Editing a minibinder against a DUF5655 domain-containing protein

The target was a DUF5655 domain-containing protein from Cytophagales.

Target sequence: MTTVLDGFLNIIKEYTIIQDREDHKIRENKIKIIFSDSTILEATEIEIFSLKKRKYSYQWMDSNFQLLIRWDNALHHKHISSFPHHKHISDEKNIFDSHDISLKEVLEAISAKIKSQSAPPYST

Starting binder sequence: MERPPNSVEVPADGSGGVFYEIRFIGREVVVRPIGKSPRASRRLIARLRRHGYDREADLLARARSPSDRVARLIRAARILEEVARQ

Predicted complex (target, then binder):
Amino acid sequence: MTTVLDGFLNIIKEYTIIQDREDHKIRENKIKIIFSDSTILEATEIEIFSLKKRKYSYQWMDSNFQLLIRWDNALHHKHISSFPHHKHISDEKNIFDSHDISLKEVLEAISAKIKSQSAPPYST
Amino acid sequence: MERPPNSVEVPADGSGGVFYEIRFIGREVVVRPIGKSPRASRRLIARLRRHGYDREADLLARARSPSDRVARLIRAARILEEVARQ
């Protein structure tokens, strides 16, 4: 899980390894990342070996812990076309389609957002 | 008797410009940059060898990536914490 962070160290202020365990049935990883813009990602991944199933929750929040985007595949939203994969934007009730997203893809999206907030050189 | 460190320093990419502090808070591990850093990794490797942990010292010395170094530093720090309790 933390290997993917090596490509994003330029935008990471710190991260916390909250859970890193494996037994013969599951692998569970949980980390919290504080980005250079003070936004926060809580990332949980659970791999269930016998079912070859990956459960994930990637919750991105502002510095006051208010939801920006959460990507998860919890089995609560059977009506969406991407079920079980979905995302919540700005509010728990705002549910949208999402693919089976990886932590790397989430970090890429966050990196793009952070870099777009920097004052880019004026090119014109 | 030396205490094990509650923090260690890791070169980010081998450039020597940015180091990470690793702190242990209960079972959690906090990793953050600390800027310019002394040669803490060499001292930690030497302490591992002094206490008979040559394999762990070799693994730390041969770490190829920032995440590999962090993982091996966490292992090393926990070993030396346990040694200090003896």
């Amino acid at each position: 899980m933390t290997t993917v962070l090596d490509g994003f160290l330029n935008i990471i202020k710190e991260y916390t390894i909250i859970q890193d365990r494996e037994d013969h049935k599951i692998r569970e990883n949980k980390i919290k990342i504080i980005f250079s813009d003070s936004t926060i990602l809580e990332a949980t991944e659970i791999e269930i070996f016998s079912l070859k199933k990956r459960k994930y929750s990637y919750q991105w929040m502002d510095s006051n812990f208010q939801l920006l985007i959460r990507w998860d595949n919890a089995l609560h939203h059977k009506h969406i076309s991407s079920f079980p994969h979905h995302k919540h934007i700005s509010d728990e009730k705002n549910i949208f389609d999402s693919h089976d997203i990886s932590l790397k893809e989430v970090l890429e999206a966050i990196s793009a957002k952070i870099k777009s907030q920097s004052a880019p050189p004026y090119s014109t | 008797m030396e205490r094990p460190p509650n923090s260690v320093e890791v070169p980010a990419d081998g450039s020597g410009g940015v180091f990470y502090e690793i702190r242990f808070i209960g079972r959690e591990v906090v990793v953050r940059p600390i800027g310019k850093s002394p040669r803490a990794s060499r001292r930690l490797i030497a302490r591992l060898r002094r206490h008979g942990y040559d394999r762990e010292a070799d693994l730390l010395a041969r770490a190829r990536s920032p995440s590999d170094r962090v993982a091996r530093l966490i292992r090393a720090a926990r070993i030396l914490e346990e040694v200090a309790r003896q």

Every structure and every effect on binding described here was computed rather than measured.

1. R32->L replaced an arginine in the binder's third strand that rested against target E14. Compared with the parent (the best design so far, here the starting one), the edit produced much looser predicted binding. The candidate could not be placed reliably on the target. Leucine probably suffered from offering no positive charge to the acidic E14.

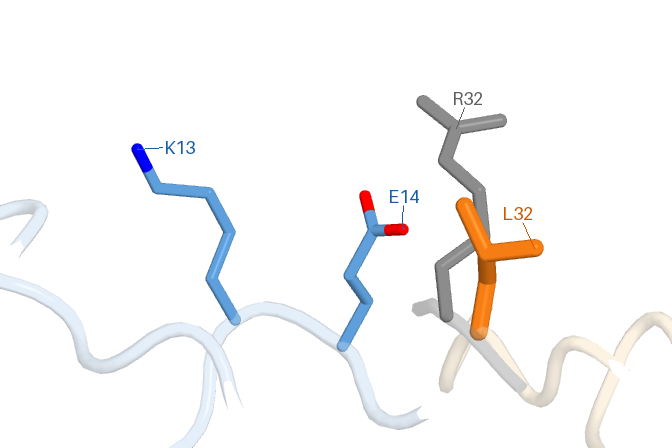
R32->L near target K13 and E14, with the old side chain gray, the new one orange and target residues blue. In every panel, a dashed line is a polar contact in that particular model; the description keeps to bonds found in a majority of the models.

2. Y20->Q + E28->I + V29->E + P66->Q changed binder residues that touched target L9, T16 and I18, I17, and D6 and L9, respectively. As a result, predicted affinity decreased sharply, and the binding arrangement became uncertain. Polar side chains plausibly suited the target's nonpolar L9 and I17 poorly, though no single edit could be blamed.

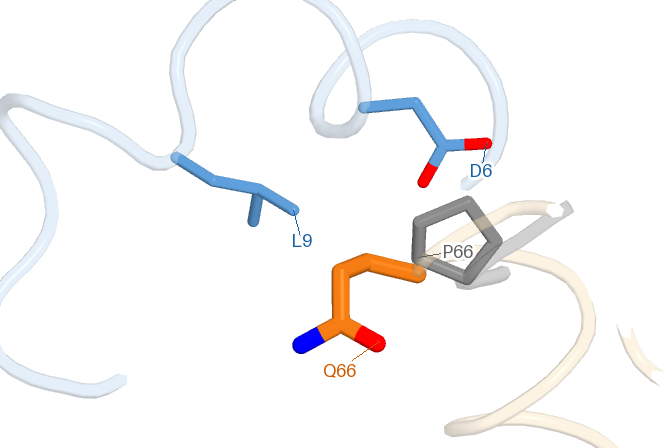
P66->Q with target D6 and L9, the candidate overlaid on the parent's pose.

3. Y20->F + V29->Y + V31->L + P33->Y altered the binder's second and third strands. Y20 had touched target L9, the valines had made backbone hydrogen bonds with target I17 and Y15, and P33 had grazed target K13. The prediction flagged a large affinity loss, with no dependable complex. Bulkier side chains may have disturbed the strand pairing, but their effects were not separated.

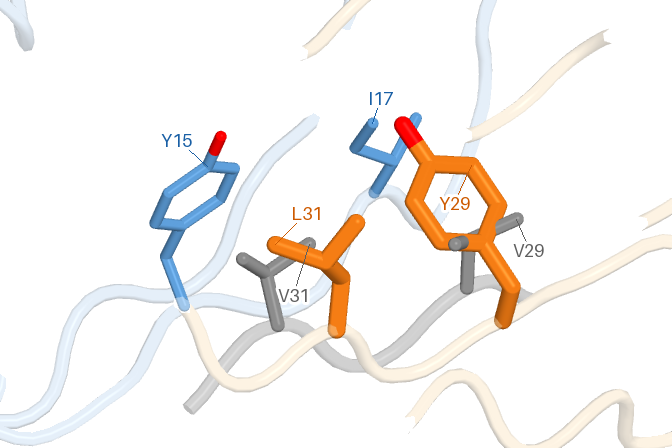
V29->Y + V31->L with target Y15 and I17, the candidate overlaid on the parent's pose.

4. R32->Y put an aromatic ring where the binder's arginine met target E14. Given this edit, predicted binding dropped steeply, and the new contacts could not be established. Tyrosine, like leucine, is uncharged, which strengthened the inference that E14 favored a positive partner.

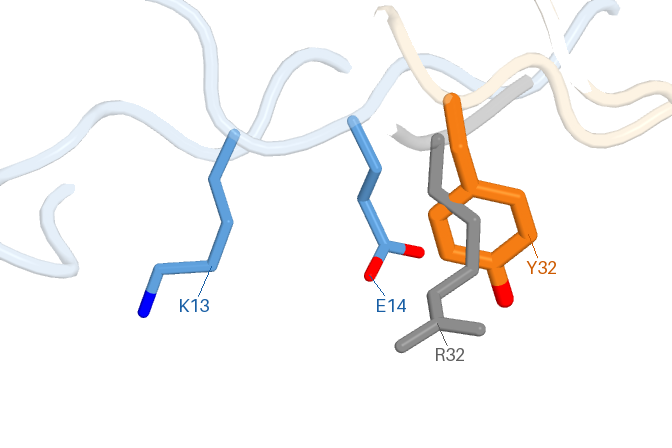
R32->Y beside target K13 and E14.

5. I74->T changed a residue in the binder's third helix that only brushed target I17. With threonine in place, the binder was predicted to bind more loosely, and its placement was unclear. A smaller, more polar side chain may have weakened the nonpolar packing behind the interface.

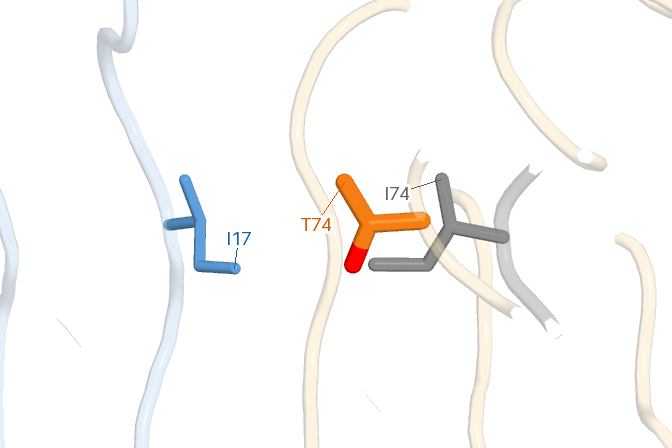
I74->T beside target I17.

6. E28->F replaced a glutamate in the binder's third strand that lay against target T16 and I18. Relative to the parent, it produced looser predicted binding. No trustworthy arrangement emerged; perhaps the rigid ring fitted this surface less well than the flexible glutamate, despite the nonpolar I18.

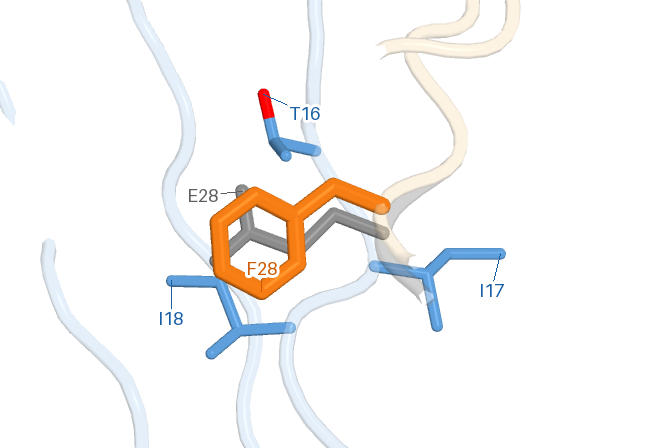
E28->F beside target T16, I17 and I18.

7. E28->Q + S67->D + V70->T changed the binder's contact with target T16 and I18, a serine hydrogen-bonded to target D6, and a valine that skimmed target Y15. Computed affinity decreased greatly, leaving no reliable view of the contacts. Repulsion between the new aspartate and D6 was one plausible cause among the three edits.

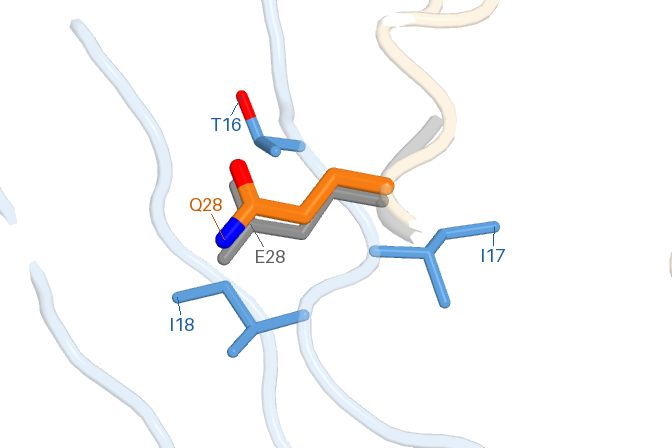
E28->Q beside target T16, I17 and I18.

8. S65->D replaced a binder loop serine that hydrogen-bonded to target D6. The prediction flagged a loss of affinity and left the binder's position unresolved. Aspartate removed a hydrogen-bond donor and probably brought two negative charges together. The starting design remained the parent.

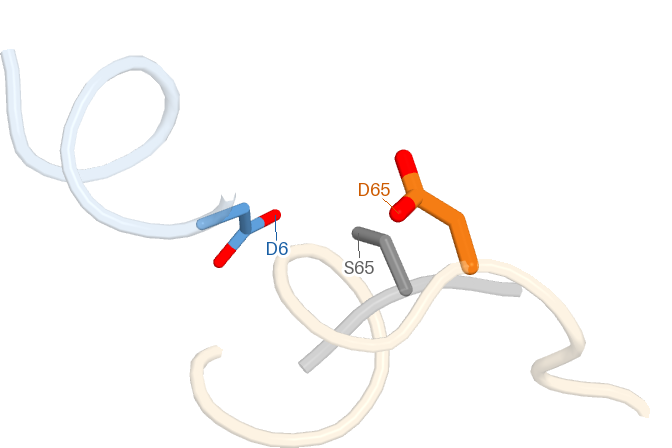
S65->D with target D6, the candidate overlaid on the parent's pose.

9. Y20->F removed the hydroxyl from a ring in the binder's second strand that rested on target L9. Predicted binding rose, and this candidate became the parent. F20 kept the L9 contact, and a fully nonpolar ring probably suited leucine better. The loss in candidate 3 therefore seemed to involve its other edits.

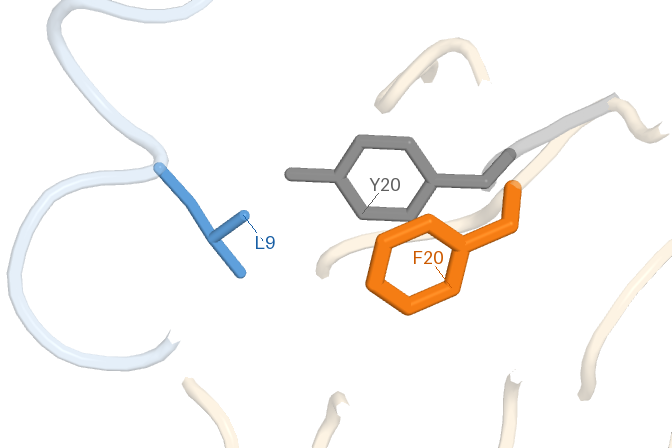
Y20->F beside target L9.

10. S65->H changed the binder's loop serine, which in this parent only grazed target D6. With histidine in place, the binder was predicted to bind far more loosely. H65 made a similarly faint contact with D6, so the contacts did not explain the loss.

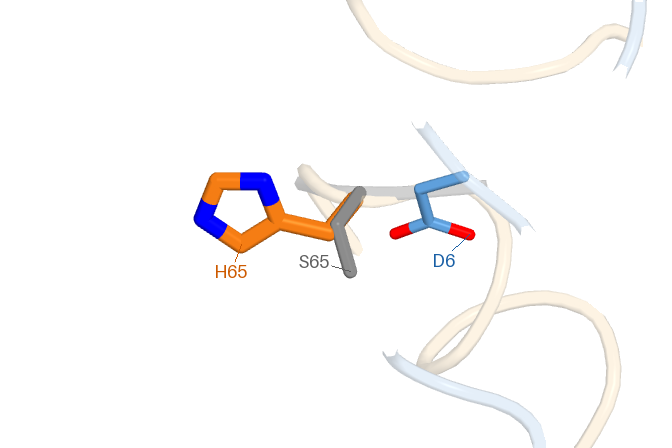
S65->H beside target D6.

11. S7->V + P33->K + S65->R changed three binder residues: S7 in the first strand had no lasting target contact, P33 leaned on target I12, and S65 grazed target D6. Against the parent, the set produced looser predicted binding. K33 hydrogen-bonded to the backbone of target L9 and I12 and paired its own backbone with target K13. V7 stayed out of contact, R65 brushed target T3 and D6, and binder S67 lost its packing against T3. The added hydrogen bonds were apparently outweighed by some other cost.

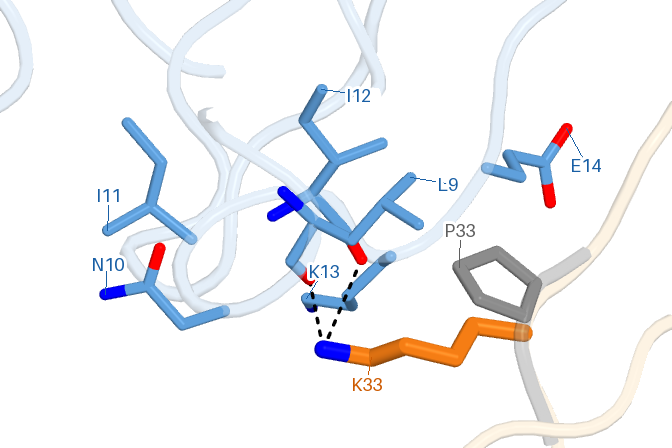
P33->K with target L9, N10, I11, I12, K13 and E14.

12. R23->W + P33->K + S65->R + L73->A again changed the binder residues beside target I12 and D6, along with second-strand R23 and third-helix L73, neither in steady contact. As a result, predicted affinity increased, and all four edits were carried forward. K33 and R65 repeated their contacts from candidate 11, and binder S67 again lost target T3. Target E14 now met the binder's W23 lightly, packed against its V30 and formed a salt bridge with its R32. That fuller engagement may have helped, although no edit was isolated.

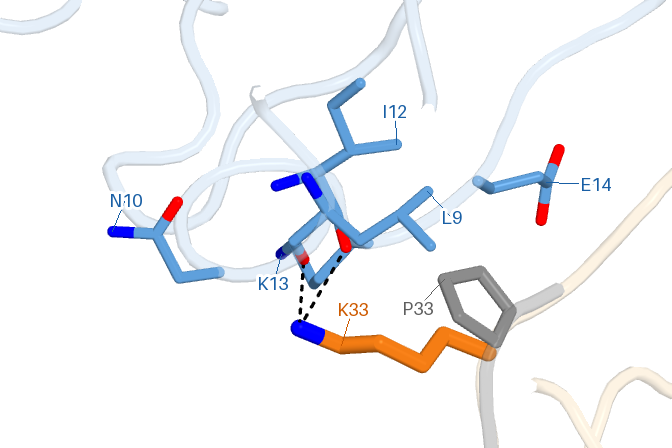
P33->K with target L9, N10, I12, K13 and E14.

13. P38->R replaced a binder loop proline that had no persistent contact with the target. The prediction flagged an affinity gain, and the edit joined the parent. R38 made no steady contact either, so any explanation based on loop flexibility or charge remained conjecture.

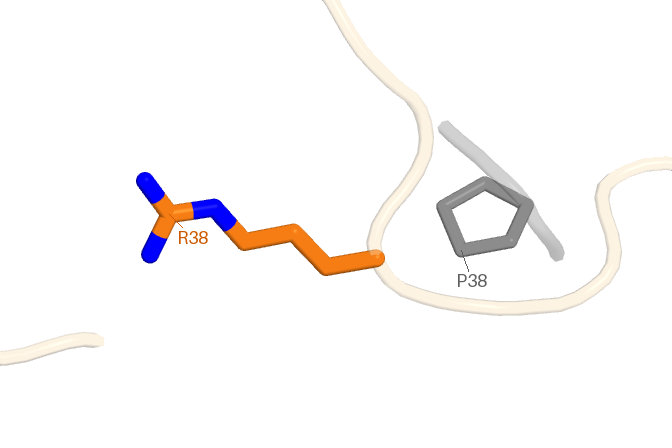
P38->R, with the previous binder overlaid on the new pose and no target residue near enough to draw.

14. E21->D + A77->R + V83->L changed one residue in the binder's second strand and two in its third helix, none consistently touching the target. Predicted binding dropped sharply. The new residues also stayed out of contact, but binder V30 lost its packing against target E14, suggesting an indirect disturbance through the binder's fold.

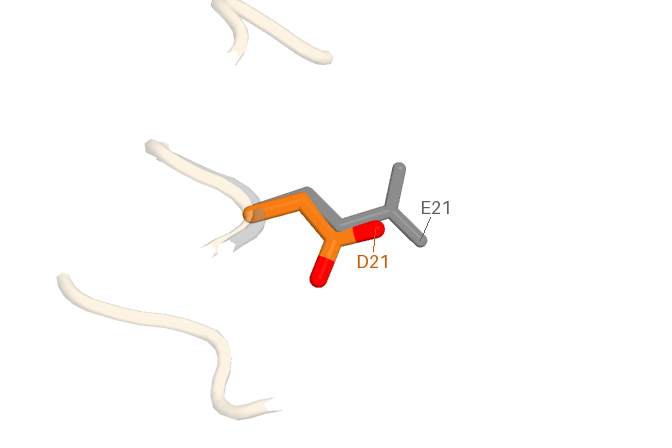
E21->D, with no target residue near enough to draw.

15. F20->D + R32->K + K33->M + R65->N replaced the binder's ring on target L9, its salt-bridge partner for target E14, its lysine bonded to the target backbone, and its light contact with target T3 and D6. So edited, the binder was predicted to bind much more loosely, with no credible placement. A charge beside L9 and the loss of the K33 amino group were both plausible costs.

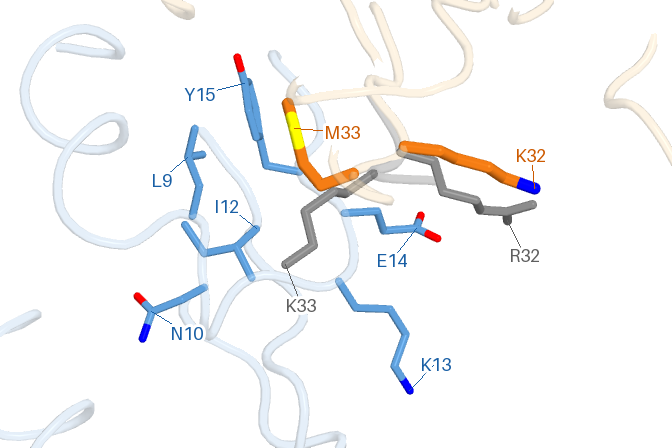
K33->M + R32->K with target L9, N10, I12, K13, E14 and Y15.

16. R3->P + G17->S + V83->L altered a loop, the second strand and the third helix of the binder, at sites without steady target contacts. Compared with the parent, the edits produced tighter predicted binding, and all were kept. The new residues remained out of contact, but binder K33 gained a hydrogen bond to the backbone of target N10 and packed against target K13. A subtle repositioning may have been responsible. Since V83->L also appeared in candidate 14, its own effect remained unclear.

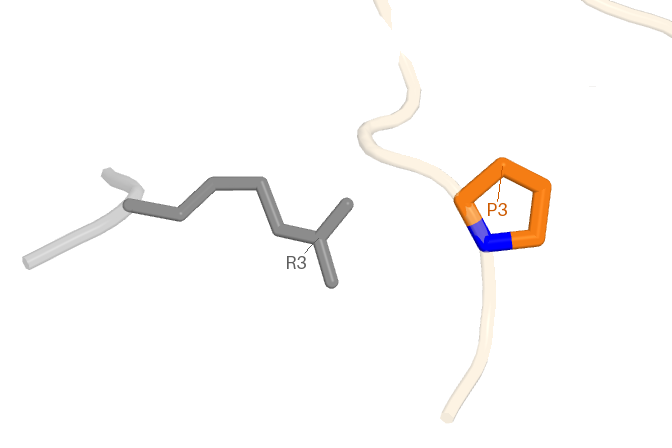
R3->P, with the previous binder overlaid on the new pose and no target residue near enough to draw.

17. K33->Q replaced the binder lysine that hydrogen-bonded to the backbone of target L9, N10 and I12 and paired with target K13. As a result, predicted affinity decreased. Q33 preserved the I12 and K13 interactions but lost the bonds to L9 and N10. Lysine's longer reach and positive charge probably better suited the carbonyl oxygens exposed at the end of the target's helix.

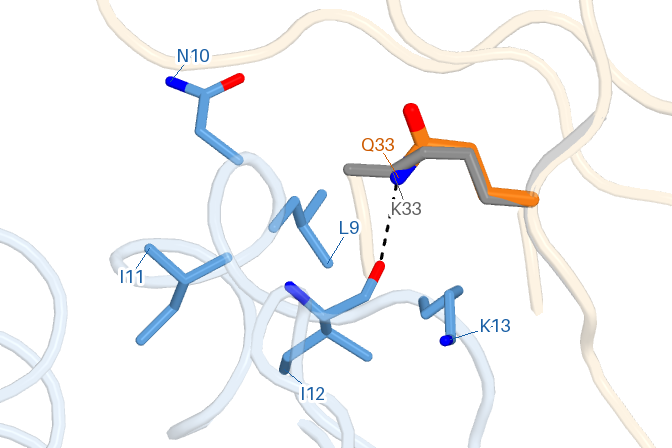
K33->Q with target L9, N10, I11, I12 and K13.

18. I25->Q made a position in the binder's second strand polar; the isoleucine had no lasting target contact. The prediction indicated essentially unchanged affinity, and the parent was retained. Q25 also stayed clear of the target, consistent with a site that mattered little to the interface.

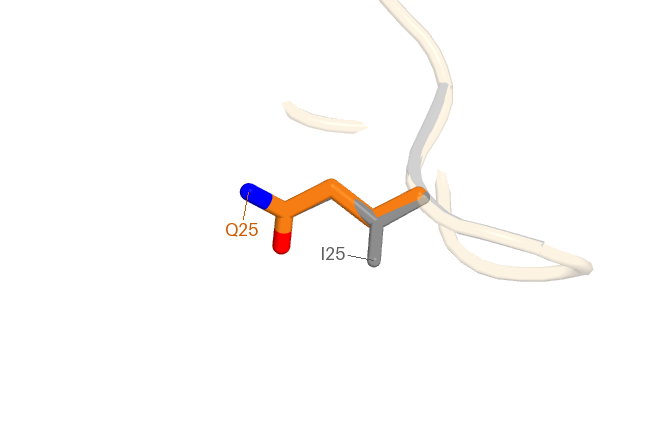
I25->Q, with no target residue near enough to draw.

Candidate 16 was the best design overall, with much tighter predicted binding than the start and a confidently modelled interface. It carried R3->P + G17->S + Y20->F + R23->W + P33->K + P38->R + S65->R + L73->A + V83->L.

Final binder sequence: MEPPPNSVEVPADGSGSVFFEIWFIGREVVVRKIGKSRRASRRLIARLRRHGYDREADLLARARRPSDRVARAIRAARILEELARQ

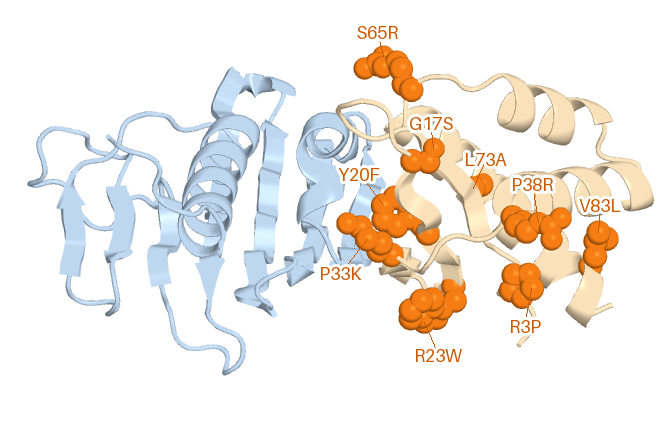
The whole final complex, with the target pale blue, the binder pale orange and side chains that differ from the start as orange spheres.

Against this target, the predictions favored a binder strand paired with the target's strand, with binder V29, V31 and K33 making backbone hydrogen bonds to target I17, Y15 and K13. Along that binder strand, they favored keeping glutamate at 28 against target T16 and I18, valines at 29 to 31, and arginine at 32 beside target E14. At 33, lysine was preferred to glutamine and reached the backbone of target L9, N10 and I12.

On the target's helix, the favored design surrounded L9 with nonpolar binder residues V18, F20 and P66, while binder S67 hydrogen-bonded to target D6. The predictions disfavored leucine or tyrosine at binder position 32, phenylalanine at 28, threonine at 74, and aspartate or histidine at 65. Combined edits also argued, less directly, against polar replacements facing target L9, aspartate at binder position 67, and extra bulk at 29 and 31.